Reading the interface between a nanobody and a DUF2267 protein

The target is a DUF2267 domain-containing protein from Alphaproteobacteria, and the sequence here may be just one domain of it. The site is a helical face and its neighboring loops. The binder is a nanobody, numbered sequentially like the target, with no antibody numbering scheme. All structures and binding outcomes here are computed predictions, not measurements.

Target: MSETQVSALDHTVQETNVWLKELAEDHALGDRPHAYSALRAVLHALRDRLEPEQAVHLGAQLPLLVRGIYYAGWRPADTPDVTRRLDDFEARIAQELFQGFRMDPEATARAVFALMWHRLDFNEIAKVVAELPLPLRALWPEAAQSLAQARAGE

Starting nanobody: QVQLQESGGGLVQAGGSLRLSCAASGNIYRILVMGWYRQAPGKERELVAGITSGGNTNYADSVKGRFTISRDNAKNTVYLQMNSLKPEDTAVYYCAVFARLRGPNRRWYGYWGQGTQVTVSS

The target's helix presents acidic Asp87, Asp88 and Glu90, small Ala91 and Ala94, and then Gln95, Phe98 and Gln99. A loop through Phe101, Arg102 and Asp104 leads on to Pro105 and Glu106. All mutations are in the binder, and each variant is made from the current lead, the best design so far, and compared with it.

The V33Y plus R107L variant is predicted to lower affinity. In CDR1, the binder's Val33 rests against the target's Ala91, Gln95 and Phe98, while Arg107 in CDR3 lies against the target's Asp104. The variant has no reliable pose, so its new contacts are unknown. Tyrosine may crowd the helix, and leucine gives up a positive charge beside an acid, but the two effects can't be separated.

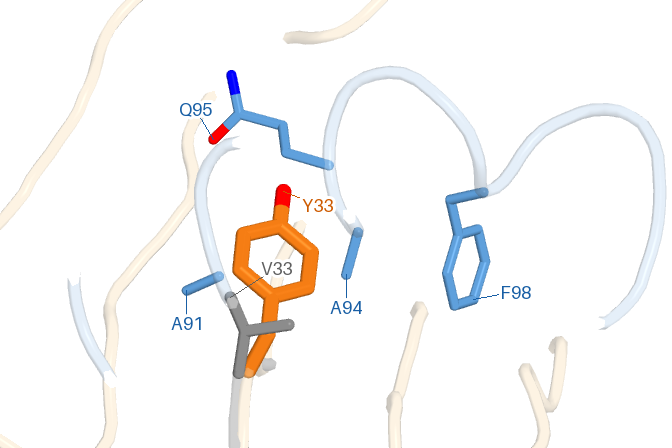
V33Y near the target's Ala91, Ala94, Gln95 and Phe98, with the old side chain gray, the new one orange and target residues blue. These views use one predicted model apiece and draw its polar contacts as dashes; the discussion ignores those that don't recur across predictions.

Taken together, L32A and N56Q are expected to bind far less tightly than the current lead. The binder's Leu32 covers the target's Asp87, Glu90 and Ala91, and Asn56 in CDR2 hydrogen bonds to the target's Asp88. No convincing complex emerges after the change. Alanine would remove most of that cover, and the longer glutamine could misplace the amide.

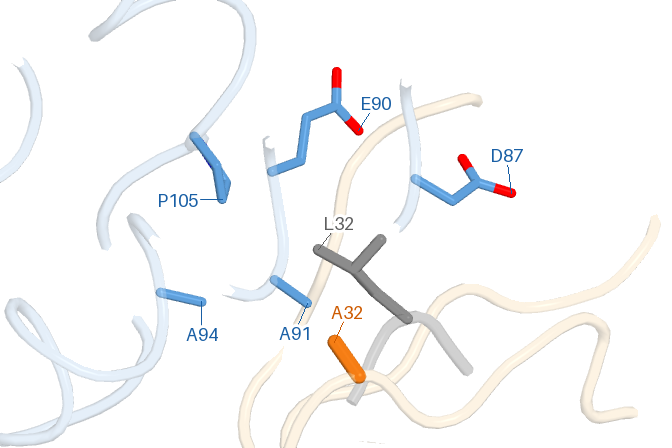
L32A beside the target's Asp87, Glu90, Ala91, Ala94 and Pro105.

With V33W and G110R in place, the binder is predicted to bind much worse. Tryptophan replaces the compact valine on the helix, and arginine replaces a CDR3 glycine that only grazes the target's Arg102. The pose becomes uncertain. Excess bulk and repulsion between two arginines are both plausible causes.

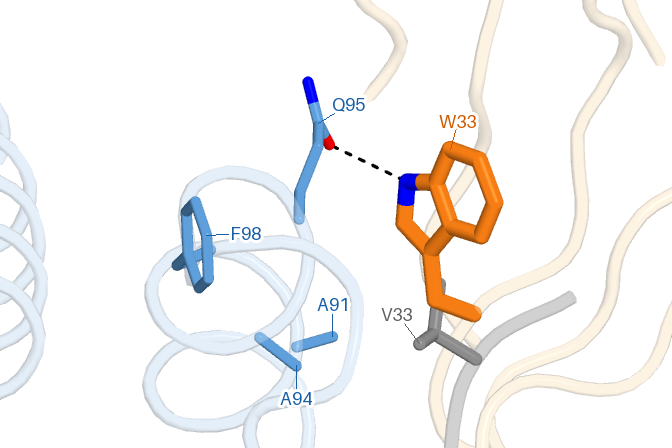
V33W beside the target's Ala91, Ala94, Gln95 and Phe98.

In terms of predicted binding, T52G with R107Y is far inferior to the current lead. The binder's Thr52 hydrogen bonds to the target's Asp88 and leans on Ala91, and glycine has no side chain for either job. Tyrosine also removes the charge near the target's Asp104. Without a dependable pose, neither mutation can be singled out.

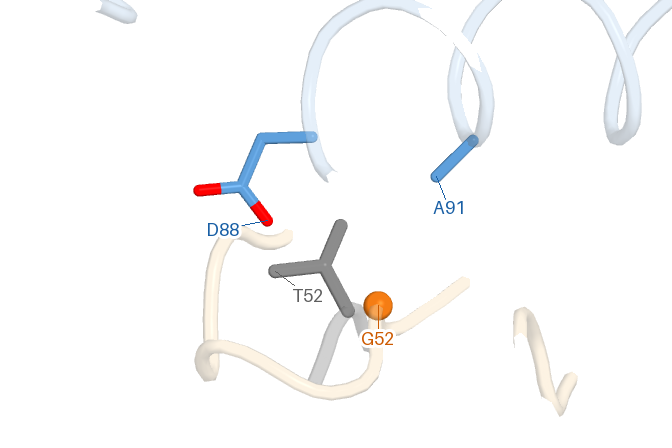
T52G next to the target's Asp88 and Ala91.

For the L32V variant, computed binding is far weaker than the current lead's. This single mutation is enough to leave the binder without a credible pose. Valine is still hydrophobic, but it is shorter and branches nearer the backbone, so I infer that it can't match leucine's fit over the target's Asp87, Glu90 and Ala91.

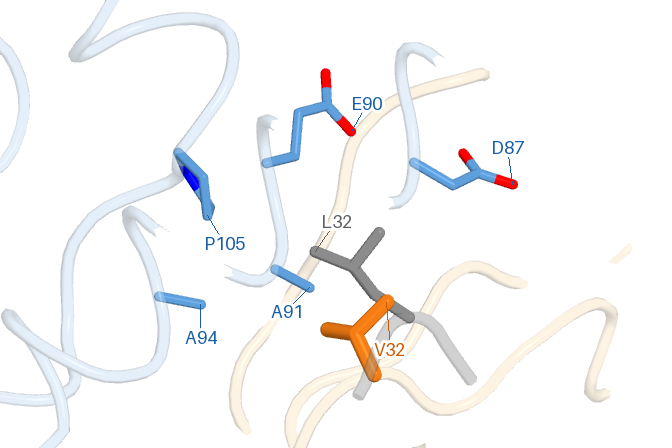
L32V beside the target's Asp87, Glu90, Ala91, Ala94 and Pro105.

The sequence containing T52H and N58S is modelled as binding much more loosely. These CDR2 residues supply two hydrogen bonds, Thr52 to the target's Asp88 and Asn58 to its Gln95. The variant can't be placed with confidence. Histidine may be too large beside the target's Ala91, and serine may be too short to reach Gln95.

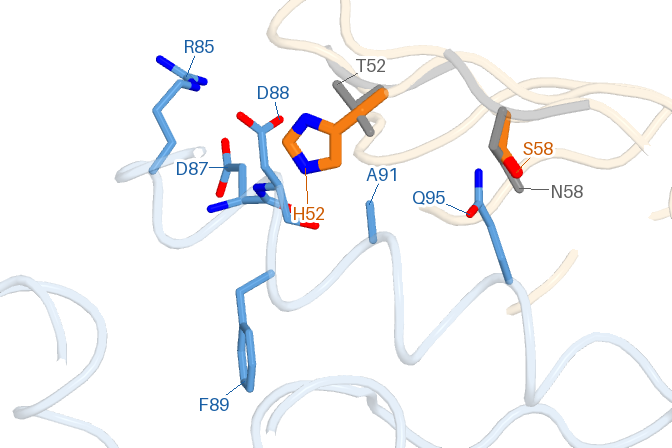
T52H and N58S laid onto the earlier design's pose, with the target's Arg85, Asp87, Asp88, Phe89, Ala91 and Gln95.

The L32Y plus A96M variant comes out as strongly affinity-lowering in the prediction. Tyrosine puts a rigid ring where leucine meets the target's Asp87, Glu90 and Ala91, and no trustworthy pose results. That would fit a position that needs a particular shape. The binder's Ala96 has no steady target contact here, though methionine could disturb the base of CDR3.

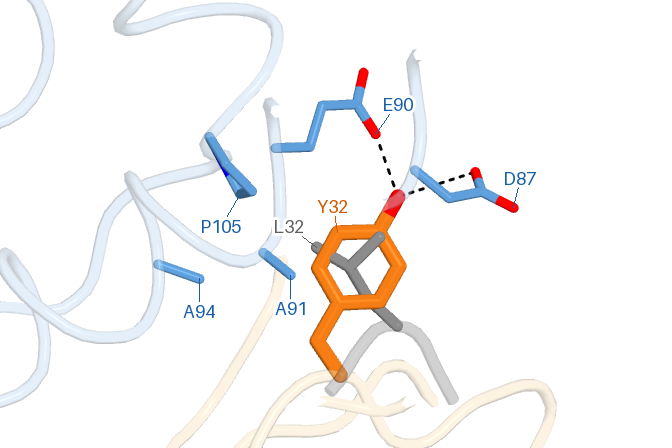
L32Y beside the target's Asp87, Glu90, Ala91, Ala94 and Pro105.

As a pair, R30K and F98H may well bind more tightly than the current lead, going by the model. The binder's Lys30 keeps arginine's salt bridge to the target's Asp87 and remains near the like charge of Arg85. In CDR3, His98 retains phenylalanine's contacts with the target's Ala94 and Pro105, and now also rests on Phe101 and hydrogen bonds to its backbone. Elsewhere, the binder's Trp108 gains a hydrogen bond to the target's Glu90, and Trp112 meets the target's Phe101. A ring that can both pack and hydrogen bond seems suited to this loop, although histidine's share isn't isolated. Both mutations carry forward.

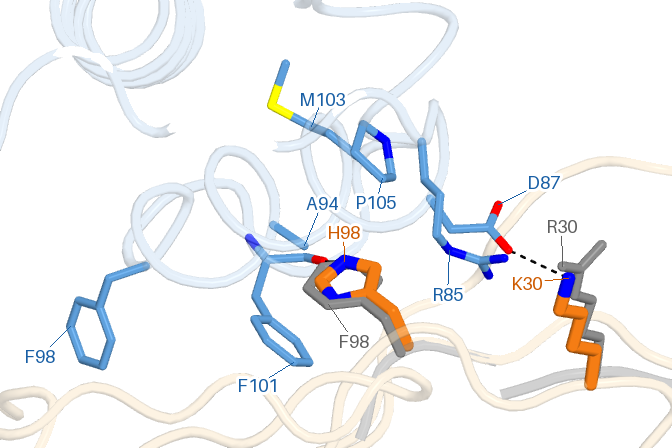
F98H and R30K with the target's Arg85, Asp87, Ala94, Phe98, Phe101, Met103 and Pro105.

With N56S and H98D in place, the binder is expected to bind better, and the pair joins the current lead. The pose shifts. The binder's Asn56 had only a marginal contact left with the target's Asp88, whereas Ser56 hydrogen bonds to Gln95 through both backbone and side chain. The binder's Asp98 trades histidine's contacts for packing on the target's Phe98 and a salt bridge with Arg102, a natural partner for a carboxylate.

In the new pose, the binder's Lys30 lies against the target's Asp87, and Leu32 and Val33 both reach the target's Ala94. In exchange, the binder's Val33 loses the target's Gln95, Tyr37 loses its hydrogen bond to the Gln95 backbone, and Ala96 leaves the target's Phe101. The new polar pairings presumably outweigh these losses, but the credit belongs to the two mutations jointly.

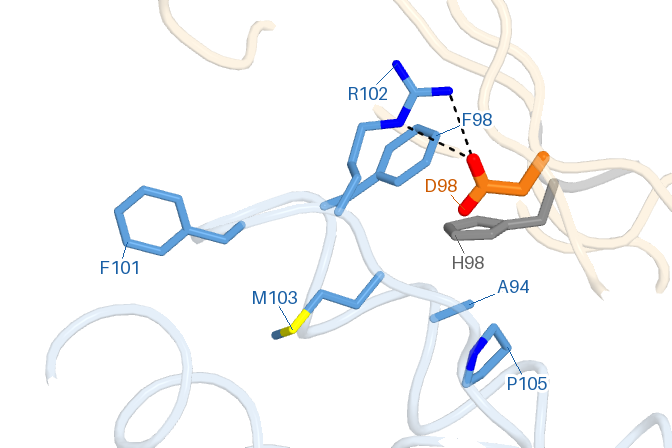
H98D with the target's Ala94, Phe98, Phe101, Arg102, Met103 and Pro105.

As far as predicted binding goes, L32Y with D98Y falls far below the current lead. The binder's Leu32 now sits on the target's Glu90, Ala91 and Ala94, and tyrosine in place of Asp98 can't form the salt bridge to the target's Arg102. No reliable pose remains. Earlier leads had rings at binder position 98, so losing the charge or again enlarging position 32 seems likelier to matter than aromaticity at 98 as such.

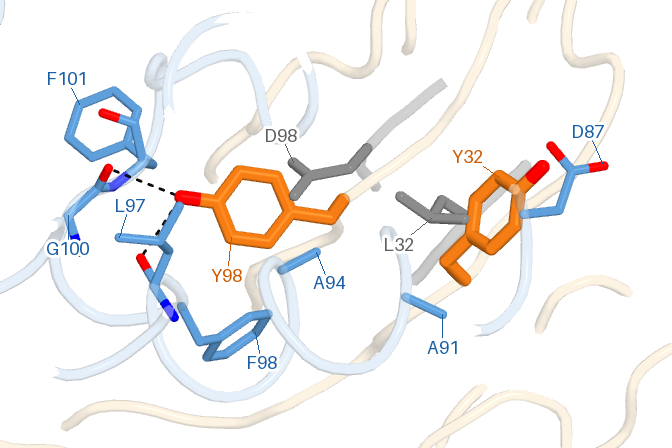
D98Y and L32Y with the target's Asp87, Ala91, Ala94, Leu97, Phe98, Gly100 and Phe101.

For V33I, modelled binding is stronger than the current lead's, and the mutation is kept. Isoleucine holds valine's contacts with the target's Ala94 and Phe98 and regains Gln95. The binder's Ser56 loses its backbone hydrogen bond to Gln95 but keeps the other one. One extra carbon probably fills a small gap, where the aromatic rings tried in the earlier pose may have been too much.

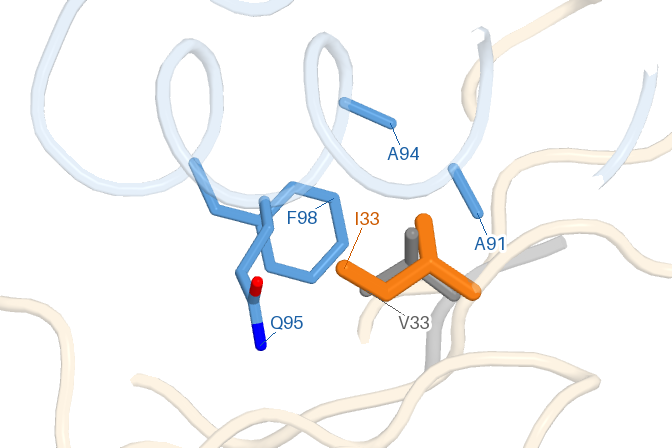
V33I beside the target's Ala91, Ala94, Gln95 and Phe98.

The sequence containing S56N and V97D is predicted to bind far more loosely. The binder's Ser56 hydrogen bonds to the target's Gln95, and Val97 uses its backbone to bond to the target's Arg102. The variant has no dependable pose. Asparagine served in earlier leads but may not suit the shifted arrangement. Aspartate could keep a backbone bond in principle, so any harm from it may come from unsettling CDR3.

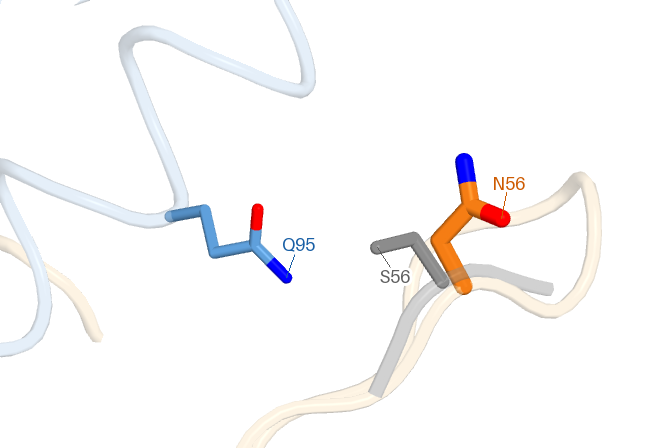
S56N laid onto the earlier design's pose, next to the target's Gln95.

Variant R107H is predicted to preserve affinity, and the current lead stays. By now the binder's Arg107 only brushes the target's Asp104, and histidine does the same. The full positive charge seems to add little in this pose.

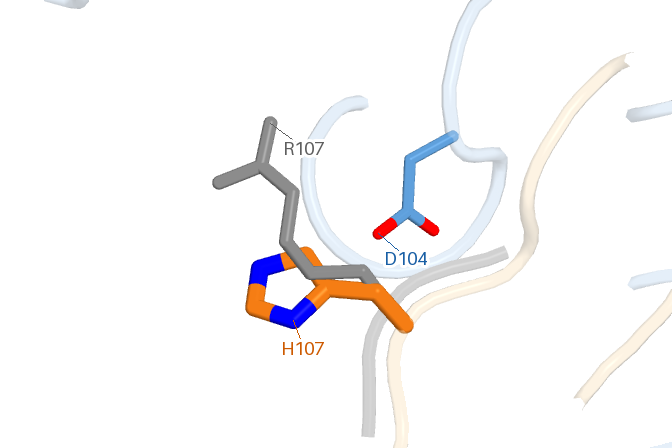
R107H next to the target's Asp104.

Taken alone, N105G is expected to bind about as tightly as the current lead, so it isn't carried forward. Neither asparagine nor glycine at this CDR3 position makes steady contact with the target, which fits the lack of effect.

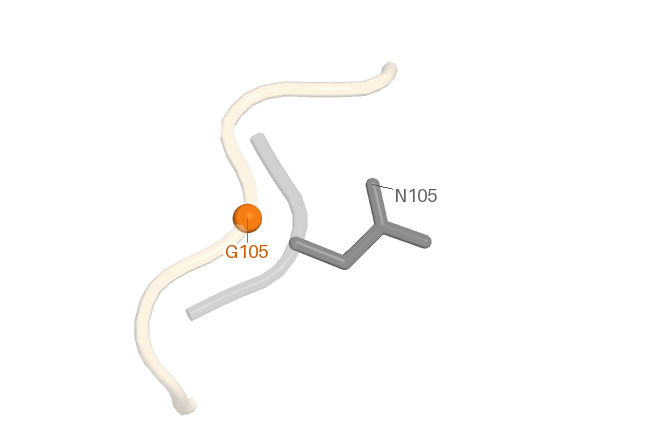
N105G, with no target residue close enough to be drawn.

With G35T and Y111Q in place, the binder is computed to bind much worse. The binder's Gly35 grazes the target's Phe98, while Thr35 grazes Arg102 instead. The binder's Tyr111 makes a backbone hydrogen bond to the target's Arg102, which dwindles to a faint contact with Gln111. The binder's Tyr37, Leu47 and Ala96 all lose their packing on the target's Phe98. There are gains too: hydrogen bonds from the binder's Ser53 to the target's Asp88 and from the Ser56 backbone to Gln95, plus a salt bridge from the binder's Arg100 to the target's Glu90. These apparently don't compensate. Threonine may take up room the Phe98 ring needs, but it isn't tested alone.

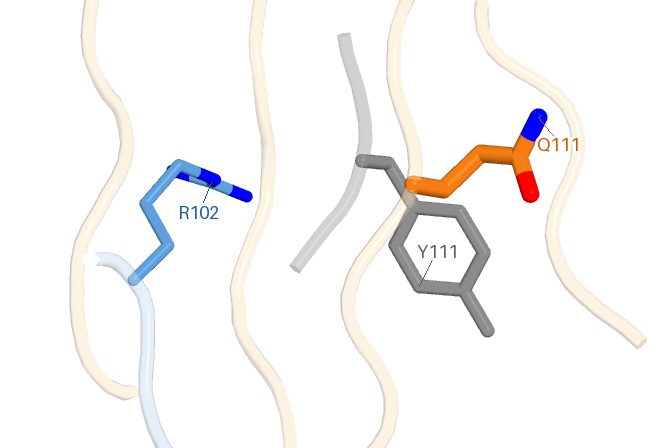
Y111Q next to the target's Arg102.

In terms of expected binding, K30M makes the binder far inferior to the current lead. The binder's Lys30 packs against the target's Asp87 and forms a salt bridge with it. Methionine offers a similarly flexible chain without the charge, and the pose becomes uncertain. Since both arginine and lysine support a complex, the salt bridge likely matters more than any repulsion from the target's Arg85.

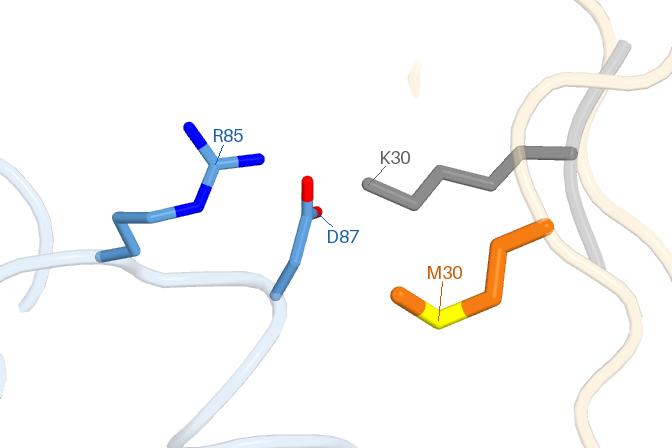
K30M with the target's Arg85 and Asp87.

The best design overall carries R30K, V33I, N56S and F98D, the last reached by way of histidine. It is predicted to bind far better than the start, with a confidently modelled interface.

Final nanobody: QVQLQESGGGLVQAGGSLRLSCAASGNIYKILIMGWYRQAPGKERELVAGITSGGSTNYADSVKGRFTISRDNAKNTVYLQMNSLKPEDTAVYYCAVDARLRGPNRRWYGYWGQGTQVTVSS

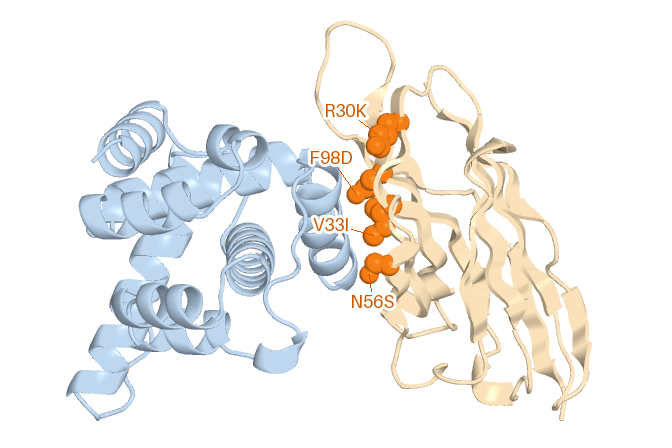
The final complex, with the target pale blue, the binder pale orange and side chains that differ from the start as orange spheres.

Along the target's helix, the predictions favor a positive charge at binder position 30 for Asp87, leucine at 32 over Glu90, Ala91 and Ala94, and isoleucine at 33 against Ala94, Gln95 and Phe98. In CDR2 they favor modest polar residues around the target's Gln95, with Ser56 hydrogen bonding and Thr52 and Asn58 packing. The target's Phe98 is best left enclosed by the binder's Ile33, Tyr37, Leu47, Ala96 and Asp98.

Along the adjoining stretch, they favor aspartate at binder position 98 for the target's Arg102, supported by backbone bonds from the binder's Val97 and Tyr111. The binder's Trp108 spans the target's Glu90, Asp104 and Pro105, and Arg100 pairs with the target's Glu106. Binder positions 105 and 107 each tolerate the single mutation tried there. The predictions argue against neutralizing position 30 or shortening Leu32 and, on the weaker evidence of paired mutations, against aromatics at 32 or 33 and added bulk at 35.